# Editing a minibinder against a Burkholderiales acetyltransferase

The target is UDP-4-amino-4,6-dideoxy-N-acetyl-alpha-D-glucosamine N-acetyltransferase from Burkholderiales.

Target sequence: MNSRLYILGTGGYAKEVAQLAHAVMQATGPWKEIAFLGEGEADARTAMPFGQVVGTDELLLDARHDLDVVIGIGSPRIRQALATRLSSLTHLRFPNLFHPRMTVSPEYLKCGVGNLFHAGSAVECDVVLGDFNVFNLNTTIGHDSVIGSCNVFNPGCNVSGNVRVGDGCLAGTGCQVLEKLSVASRTTLGAGSVLVRSVDAEDGVYVGVPARRRR

Starting binder: MRLDKVLVEVKAINKETGEPETVELSVPESLSNEEAAERIKEQLEEKGLRLVSVEDAYGKKEIRALLEKLIEE

The two are predicted to dock like this:
Amino acid sequence: MNSRLYILGTGGYAKEVAQLAHAVMQATGPWKEIAFLGEGEADARTAMPFGQVVGTDELLLDARHDLDVVIGIGSPRIRQALATRLSSLTHLRFPNLFHPRMTVSPEYLKCGVGNLFHAGSAVECDVVLGDFNVFNLNTTIGHDSVIGSCNVFNPGCNVSGNVRVGDGCLAGTGCQVLEKLSVASRTTLGAGSVLVRSVDAEDGVYVGVPARRRR
Amino acid sequence: MRLDKVLVEVKAINKETGEPETVELSVPESLSNEEAAERIKEQLEEKGLRLVSVEDAYGKKEIRALLEKLIEE
Repeated sequence: MNSRLYILGTGGYAKEVAQLAHAVMQATGPWKEIAFLGEGEADARTAMPFGQVVGTDELLLDARHDLDVVIGIGSPRIRQALATRLSSLTHLRFPNLFHPRMTVSPEYLKCGVGNLFHAGSAVECDVVLGDFNVFNLNTTIGHDSVIGSCNVFNPGCNVSGNVRVGDGCLAGTGCQVLEKLSVASRTTLGAGSVLVRSVDAEDGVYVGVPARRRR
Repeated sequence: MRLDKVLVEVKAINKETGEPETVELSVPESLSNEEAAERIKEQLEEKGLRLVSVEDAYGKKEIRALLEKLIEE
């Protein structure tokens, strides 16, 4: 049995992940403590909400035990890089964290590993998700939507039904994606934007109402 | 744990518009800390951006500290 959950990262999002993890621990377990992994001597032994920094990510290389780890970094690009690297280590486990106050019907969700569902998030029926996505506070995902991996949906984002989202997208606070749209990988949607047309090209930044590509 | 790249996410101000932006930048991990910080500074300058804060960094420990010094100057 693993009594420790590792959170990779020590920034602002790592604190939010700790709060999520704490809520899960209070509701169902299984972990007894939260341990943050930072970037060396500047972070060592730093107290953090709900836990403390215990070392660097080199601790994850210790294959003598299975280790439970979640990614506490909010950049989609950094999450993609870490997901690729960490997934090659067979002793690591990537639990999905479902906040006790989020909404989902588990029998109608198909999802991978390492996904983080914060308080108030909601996932409707027949959604398919990949790995390492972040659904922050009060984010909604509509029925039949297909979402890849390493996407970060900031608080208050609403994704309508039958939407397809690639990998590594960043959806800014309060953005809206209308039904039946496709969003290419590594797209950034600006805070408060409303996407009314599909995004076919990768790596773009869209802002405003209606969202338009920013030059 | 090593990646081939140093990755950072920063908040910046667009010098032309005054609008805030969140920007993801990368440089080769093979660069020294000083070279990596300088390359990131150059990328920000090429984009017309003034660095406000370092949100996340991965790949080299000292890179965050070096970038944060740029904020004060």

Every structure and binding outcome here is predicted by computation rather than measured.

## Design 1

What does p.Glu9Lys/p.Glu24Tyr/p.Lys61Leu do to the starting binder, our first baseline?

Result: It is predicted to bind more weakly, so the edits are dropped. In the baseline, binder Glu9 rests against target Ser75, while Glu24 hydrogen-bonds to that serine and touches target Arg77. The variant has no reliable pose, but losing two acids near an arginine plausibly hurts.

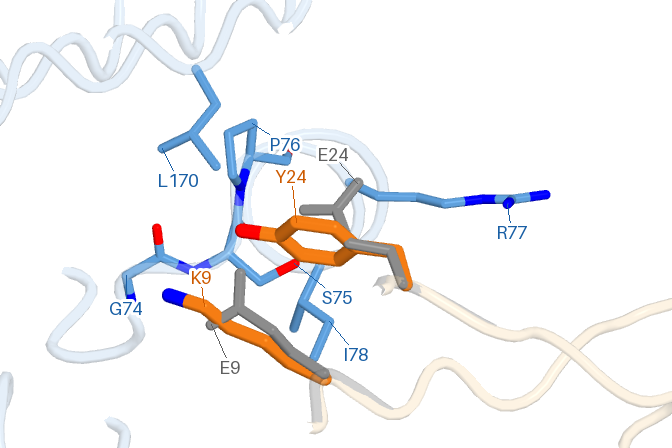
Edits p.Glu9Lys/p.Glu24Tyr overlaid on the baseline pose near target Ser75 and Arg77, with old side chains gray, new ones orange and target residues blue. Each close-up shows one of several predicted models, with close polar atoms joined by dashes; the text goes by what most predictions agree on, which may be fewer bonds.

## Design 2

How does p.Arg2Glu/p.Glu21Trp fare?

Result: It comes out behind in the prediction. Binder Arg2 only grazes target Arg85, but Glu21 forms a salt bridge with target Arg214. Tryptophan cannot replace that charge pairing, which may be why no convincing complex emerges.

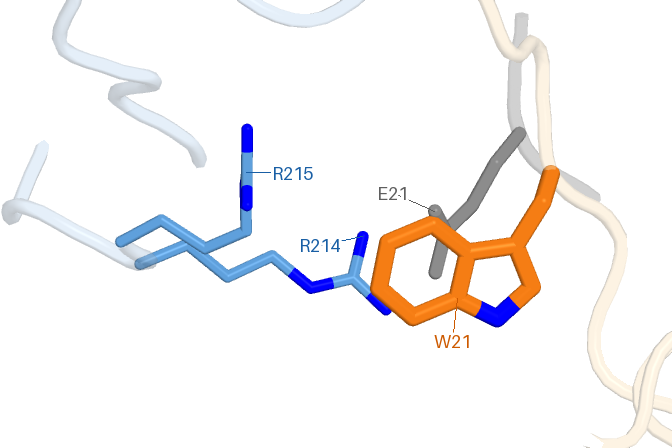
Edit p.Glu21Trp beside target Arg214 and Arg215.

## Design 3

What about p.Leu3Ser/p.Glu9Val/p.Glu24Arg?

Result: Weaker binding is predicted. The variant's placement is uncertain, but serine offers less surface than binder Leu3, which lies against target Ala81 and Arg85. Both acids near target Ser75 also disappear, and the new arginine could repel target Arg77.

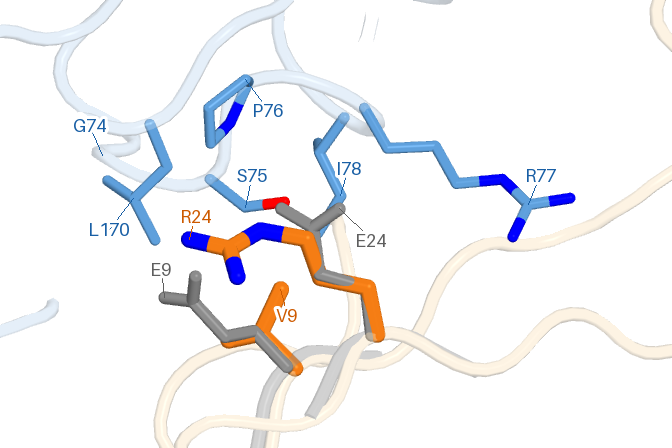
Edits p.Glu9Val/p.Glu24Arg overlaid on the baseline pose near target Ser75 and Arg77.

## Design 4

Does p.Ser26Tyr/p.Lys61Trp/p.Arg64Glu help?

Result: The combination is predicted to be damaging. Binder Ser26 has no lasting contact, while Lys61 touches target Glu39 and Arg64 brushes it. No dependable pose is found; removing two positive charges beside this acidic loop is a possible cause.

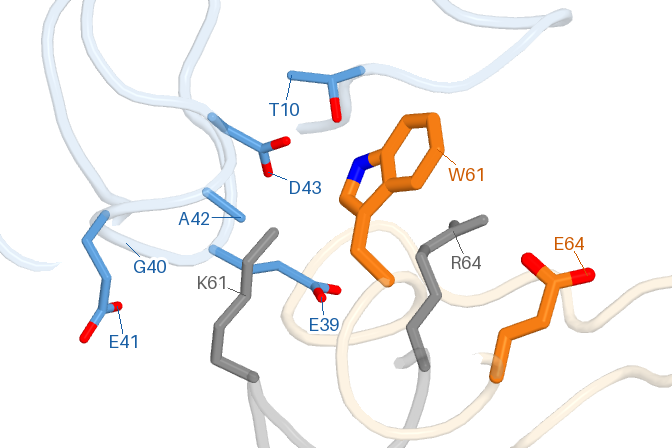
Edits p.Lys61Trp/p.Arg64Glu overlaid on the baseline pose near target Glu39, Glu41 and Asp43.

## Design 5

Where does p.Pro20Trp/p.Glu24Leu land?

Result: It is predicted to bind more tightly and becomes the baseline. Binder Pro20 made no steady contact, whereas Trp20 lies against target Val205, Arg214 and Arg215 and forms a backbone hydrogen bond with Arg214. A broad indole ring suits valine and the long arginine side chains. Binder Leu24 still touches target Arg77 but gives up the hydrogen bond to Ser75.

The pose also shifts. Binder Glu9 now hydrogen-bonds to target Ser75 and Glu19 pairs with target Arg213, while binder Leu3 leaves target Ala81. Trp20 looks important, although neither edit is tested alone.

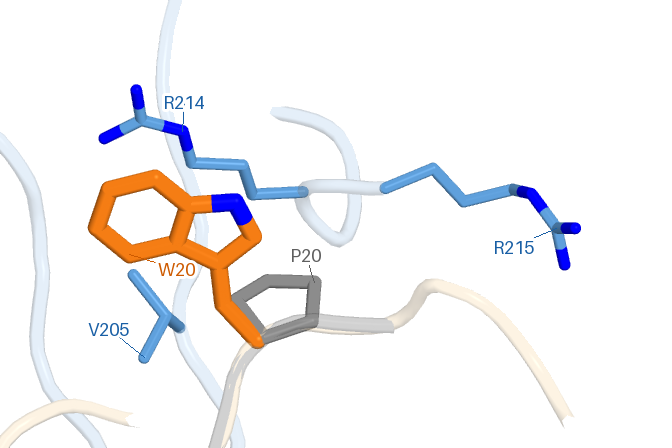
Edit p.Pro20Trp near target Val205, Arg214 and Arg215, with the old binder laid onto the new pose.

## Design 6

How does p.Leu7Met/p.Lys61Gln compare?

Result: It falls behind in the prediction. Binder Met7 keeps leucine's contacts with target Ile78 and Ala81 and adds Leu82. Gln61 makes a backbone hydrogen bond with target Glu39, which lysine only skimmed. Elsewhere, binder Glu19 loses its salt bridges to target Arg213 and Arg215, and Trp20 leaves target Val205. Those losses may outweigh the local gains.

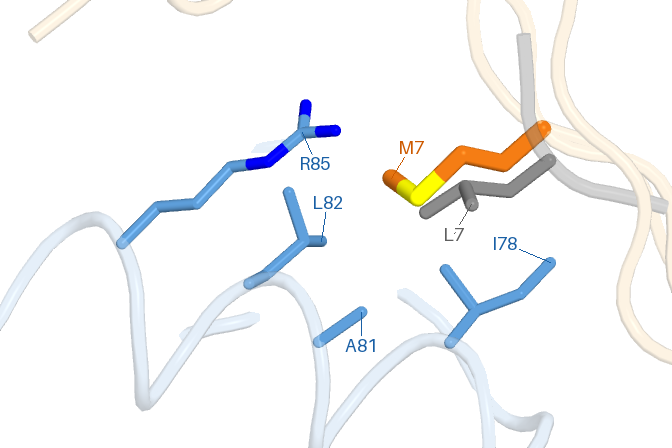
Edit p.Leu7Met beside target Ile78, Ala81, Leu82 and Arg85.

## Design 7

What happens with p.Met1Leu/p.Asp4Asn/p.Glu9Arg?

Result: It is predicted to bind far more weakly. In the baseline, binder Met1 touches target Leu61, Arg85 and Leu89, and Asp4 grazes Arg85. With no trustworthy new pose, one suspect is the charge reversal at binder position 9, which replaces the hydrogen-bond partner of target Ser75 and puts arginine beside target Arg77.

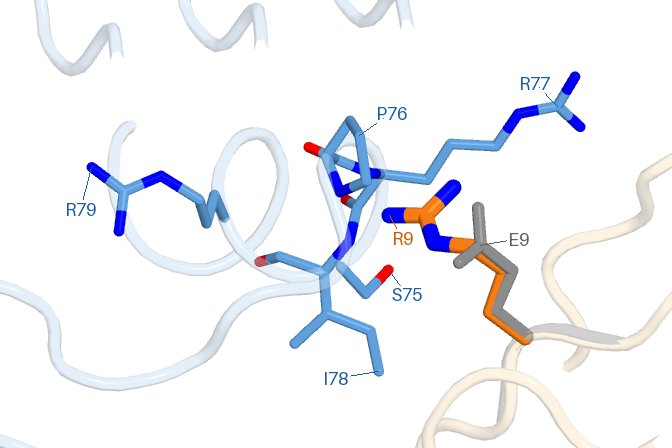
Edit p.Glu9Arg overlaid on the baseline pose near target Ser75, Arg77 and Arg79.

## Design 8

What is the effect of p.Trp20Pro/p.Asp56Glu/p.Ala57Gln?

Result: The prediction puts it behind, without a well-defined complex. Restoring proline removes binder Trp20's ring from target Val205, Arg214 and Arg215. Binder Asp56 hydrogen-bonds to the backbone of target Ser75, a fit that longer glutamate might spoil. Binder Ala57 had only marginal contact.

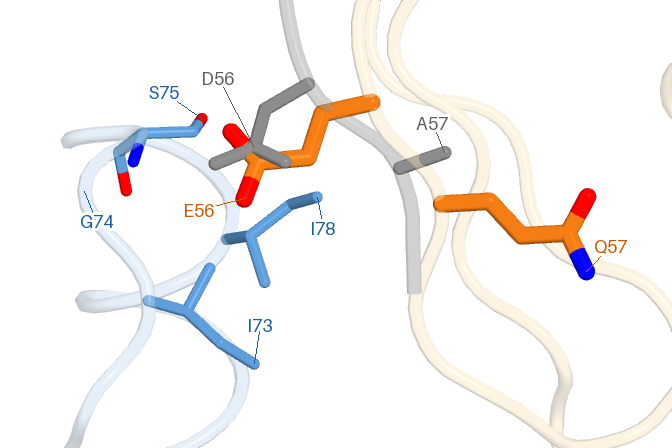
Edits p.Asp56Glu/p.Ala57Gln near target Ile73, Gly74, Ser75 and Ile78.

## Design 9

How about p.Glu9Lys/p.Glu19Lys/p.Lys61Glu?

Result: These edits are predicted to be severely damaging. No reliable pose remains, and all three reversals probably bring like charges together: binder position 9 faces target Arg77, position 19 faces target Arg213 and Arg215, and position 61 lies near target Glu39 and Asp43.

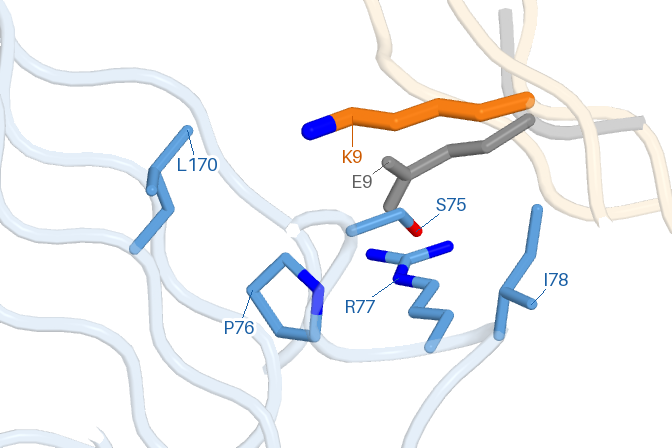
Edit p.Glu9Lys overlaid on the baseline pose near target Ser75, Arg77 and Ile78.

## Design 10

What comes of p.Leu7Met/p.Glu9Asp/p.Glu19Asp?

Result: It is predicted to bind much more tightly and takes over as the baseline. Binder Met7 again reaches target Leu82. Asp9 keeps the hydrogen bond to target Ser75 and now nestles against Ser75, Arg77 and Ile78. Asp19 retains the salt bridge to target Arg215 but loses the one to Arg213. Unedited binder Thr22 gains hydrogen bonds to target Arg77 and the Asp203 backbone.

The shorter acid at position 9 may allow a closer fit. Met7 also appears in design 6, so it does not guarantee a gain.

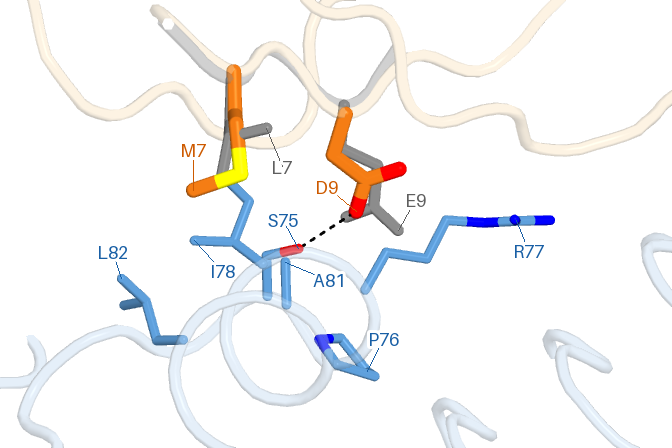
Edits p.Leu7Met/p.Glu9Asp beside target Ser75, Arg77, Ile78 and Leu82.

## Design 11

How does p.Leu3Phe/p.Asp19Gln/p.Tyr58Phe perform?

Result: It comes out far behind in the prediction. Binder Phe3 adds contact with target Asp57, but Phe58, lacking tyrosine's hydroxyl, loses the hydrogen bond to that residue. Neutral Gln19 trades a salt bridge for hydrogen bonds to target Arg213 and Arg215. Binder Trp20 and Thr22 also lose their backbone bonds to the target. Extra packing apparently cannot compensate for these polar losses.

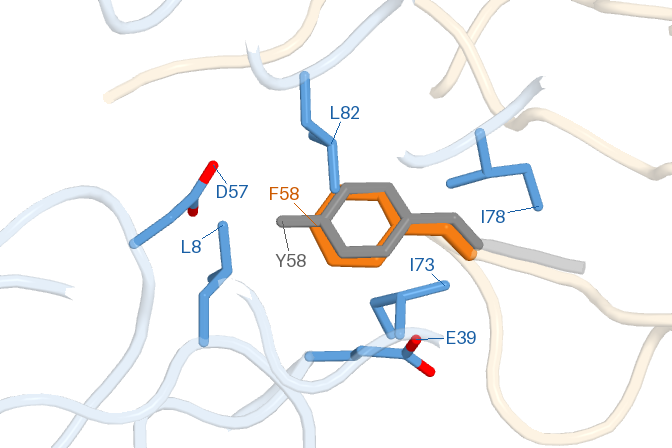
Edit p.Tyr58Phe among target Leu8, Asp57, Ile73, Ile78 and Leu82.

## Design 12

What does p.Thr22Ser/p.Asp56Asn/p.Tyr58Phe change?

Result: It is predicted to bind more weakly. Binder Ser22 gains a hydrogen bond to target Thr188 but loses one of two to Arg77, plus the backbone link to Asp203. Binder Asn56 drops the bond to target Ser75's backbone, and Phe58 again lacks the one to target Asp57. These conservative edits keep most packing, suggesting that the hydrogen bonds matter.

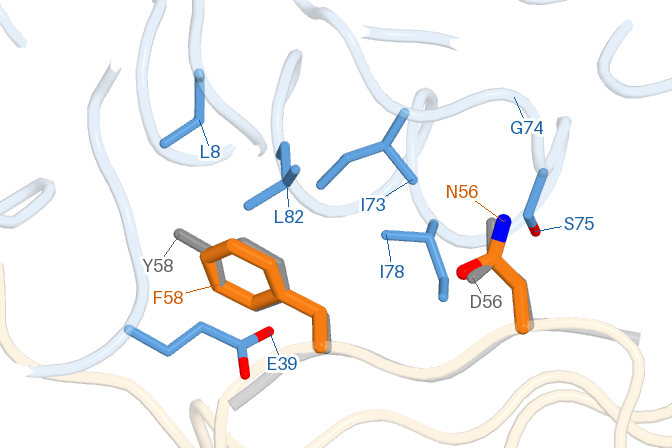
Edits p.Asp56Asn/p.Tyr58Phe near target Leu8, Ile73, Ser75 and Ile78.

## Design 13

Is p.Asp9Ala/p.Leu24Val/p.Lys61Glu tolerated?

Result: The set is predicted to be strongly damaging, and its pose is unresolved. Alanine cannot reproduce binder Asp9's hydrogen bond to target Ser75, and valine has less reach toward target Arg77. Binder Lys61 forms a salt bridge with target Asp43 in this baseline, so glutamate would likely turn attraction into repulsion.

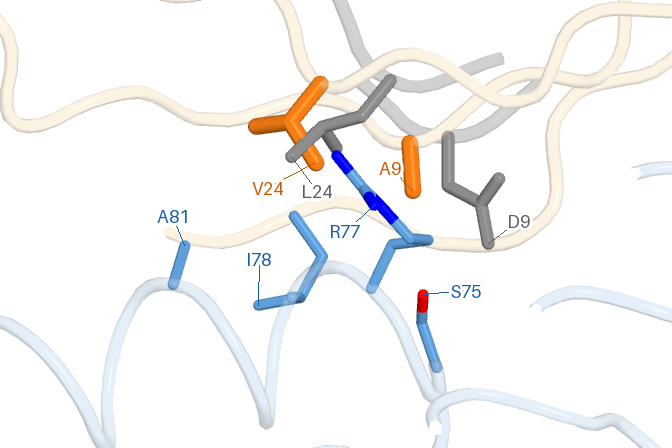
Edits p.Asp9Ala/p.Leu24Val near target Ser75, Arg77 and Ile78.

## Design 14

Where does p.Met7Ile/p.Asp19Trp leave the binder?

Result: Much weaker binding is predicted, with no credible pose. Branched isoleucine may fit target Ile78, Ala81 and Leu82 less well than flexible methionine. Tryptophan at binder position 19 also removes the acid paired with target Arg215.

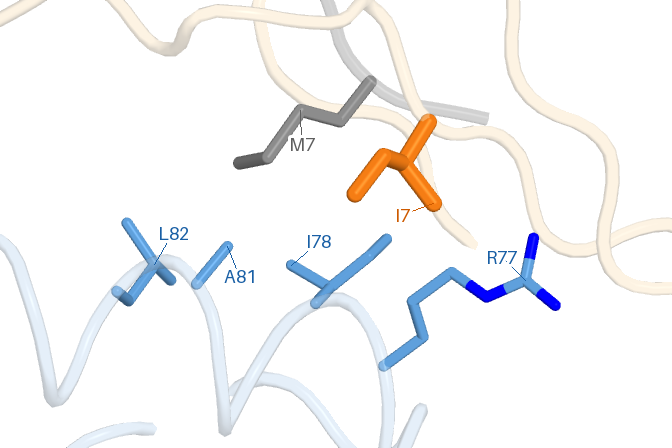
Edit p.Met7Ile beside target Ile78, Ala81 and Leu82.

## Design 15

What follows from p.Met1His/p.Asp19Glu/p.Val23Asp?

Result: It comes out ahead in the prediction and becomes the baseline. Binder His1 gives up methionine's contacts with target Asp57, Arg85 and Leu86, while Asp23, like valine, only brushes target Arg77. The longer Glu19 forms salt bridges with both target Arg213 and Arg215. That is the likeliest benefit, though no variant isolates it.

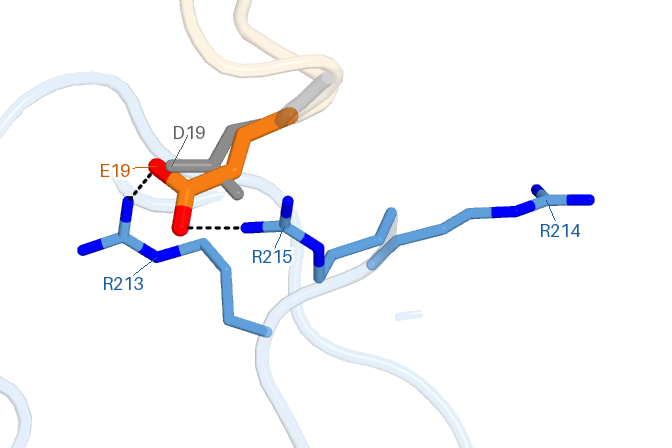
Edit p.Asp19Glu beside target Arg213, Arg214 and Arg215.

## What this target wants

Design 15 is the best overall, with a confidently modelled interface and much tighter predicted binding than the start. It carries p.Met1His/p.Leu7Met/p.Glu9Asp/p.Pro20Trp/p.Val23Asp/p.Glu24Leu, with position 19 back at glutamate.

Final binder: HRLDKVMVDVKAINKETGEWETDLLSVPESLSNEEAAERIKEQLEEKGLRLVSVEDAYGKKEIRALLEKLIEE

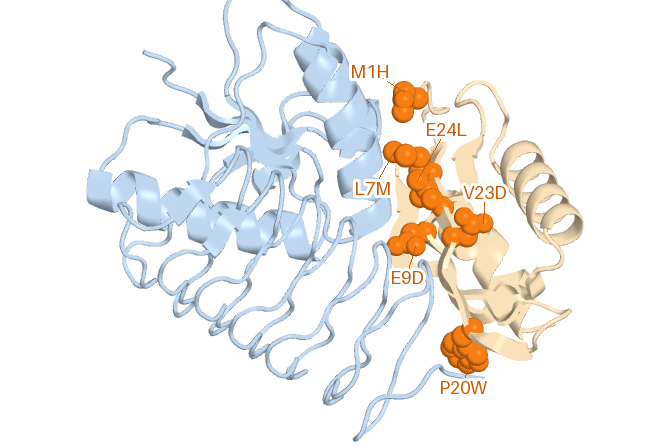
The final complex, with the target pale blue, the binder pale orange and side chains that differ from the start as orange spheres.

Because edits came in groups, each positional preference is an inference. Around target Ser75 and Arg77, the predictions favor a short acid at binder position 9, threonine at 22, leucine at 24 and aspartate at 56. Against target Arg213, Arg214 and Arg215, they favor an acid at binder position 19, probably glutamate, beside a large aromatic at 20.

For the greasy patch around target Ile78 and Leu82, they favor binder Met7 and Tyr58, whose hydroxyl also reaches target Asp57. Binder Lys61 complements target Asp43.

The predictions argue against removing the acids at binder positions 9 and 19, replacing Lys61, or stripping Tyr58 of its hydroxyl. Above all, they disfavor charges that match the target surface they face.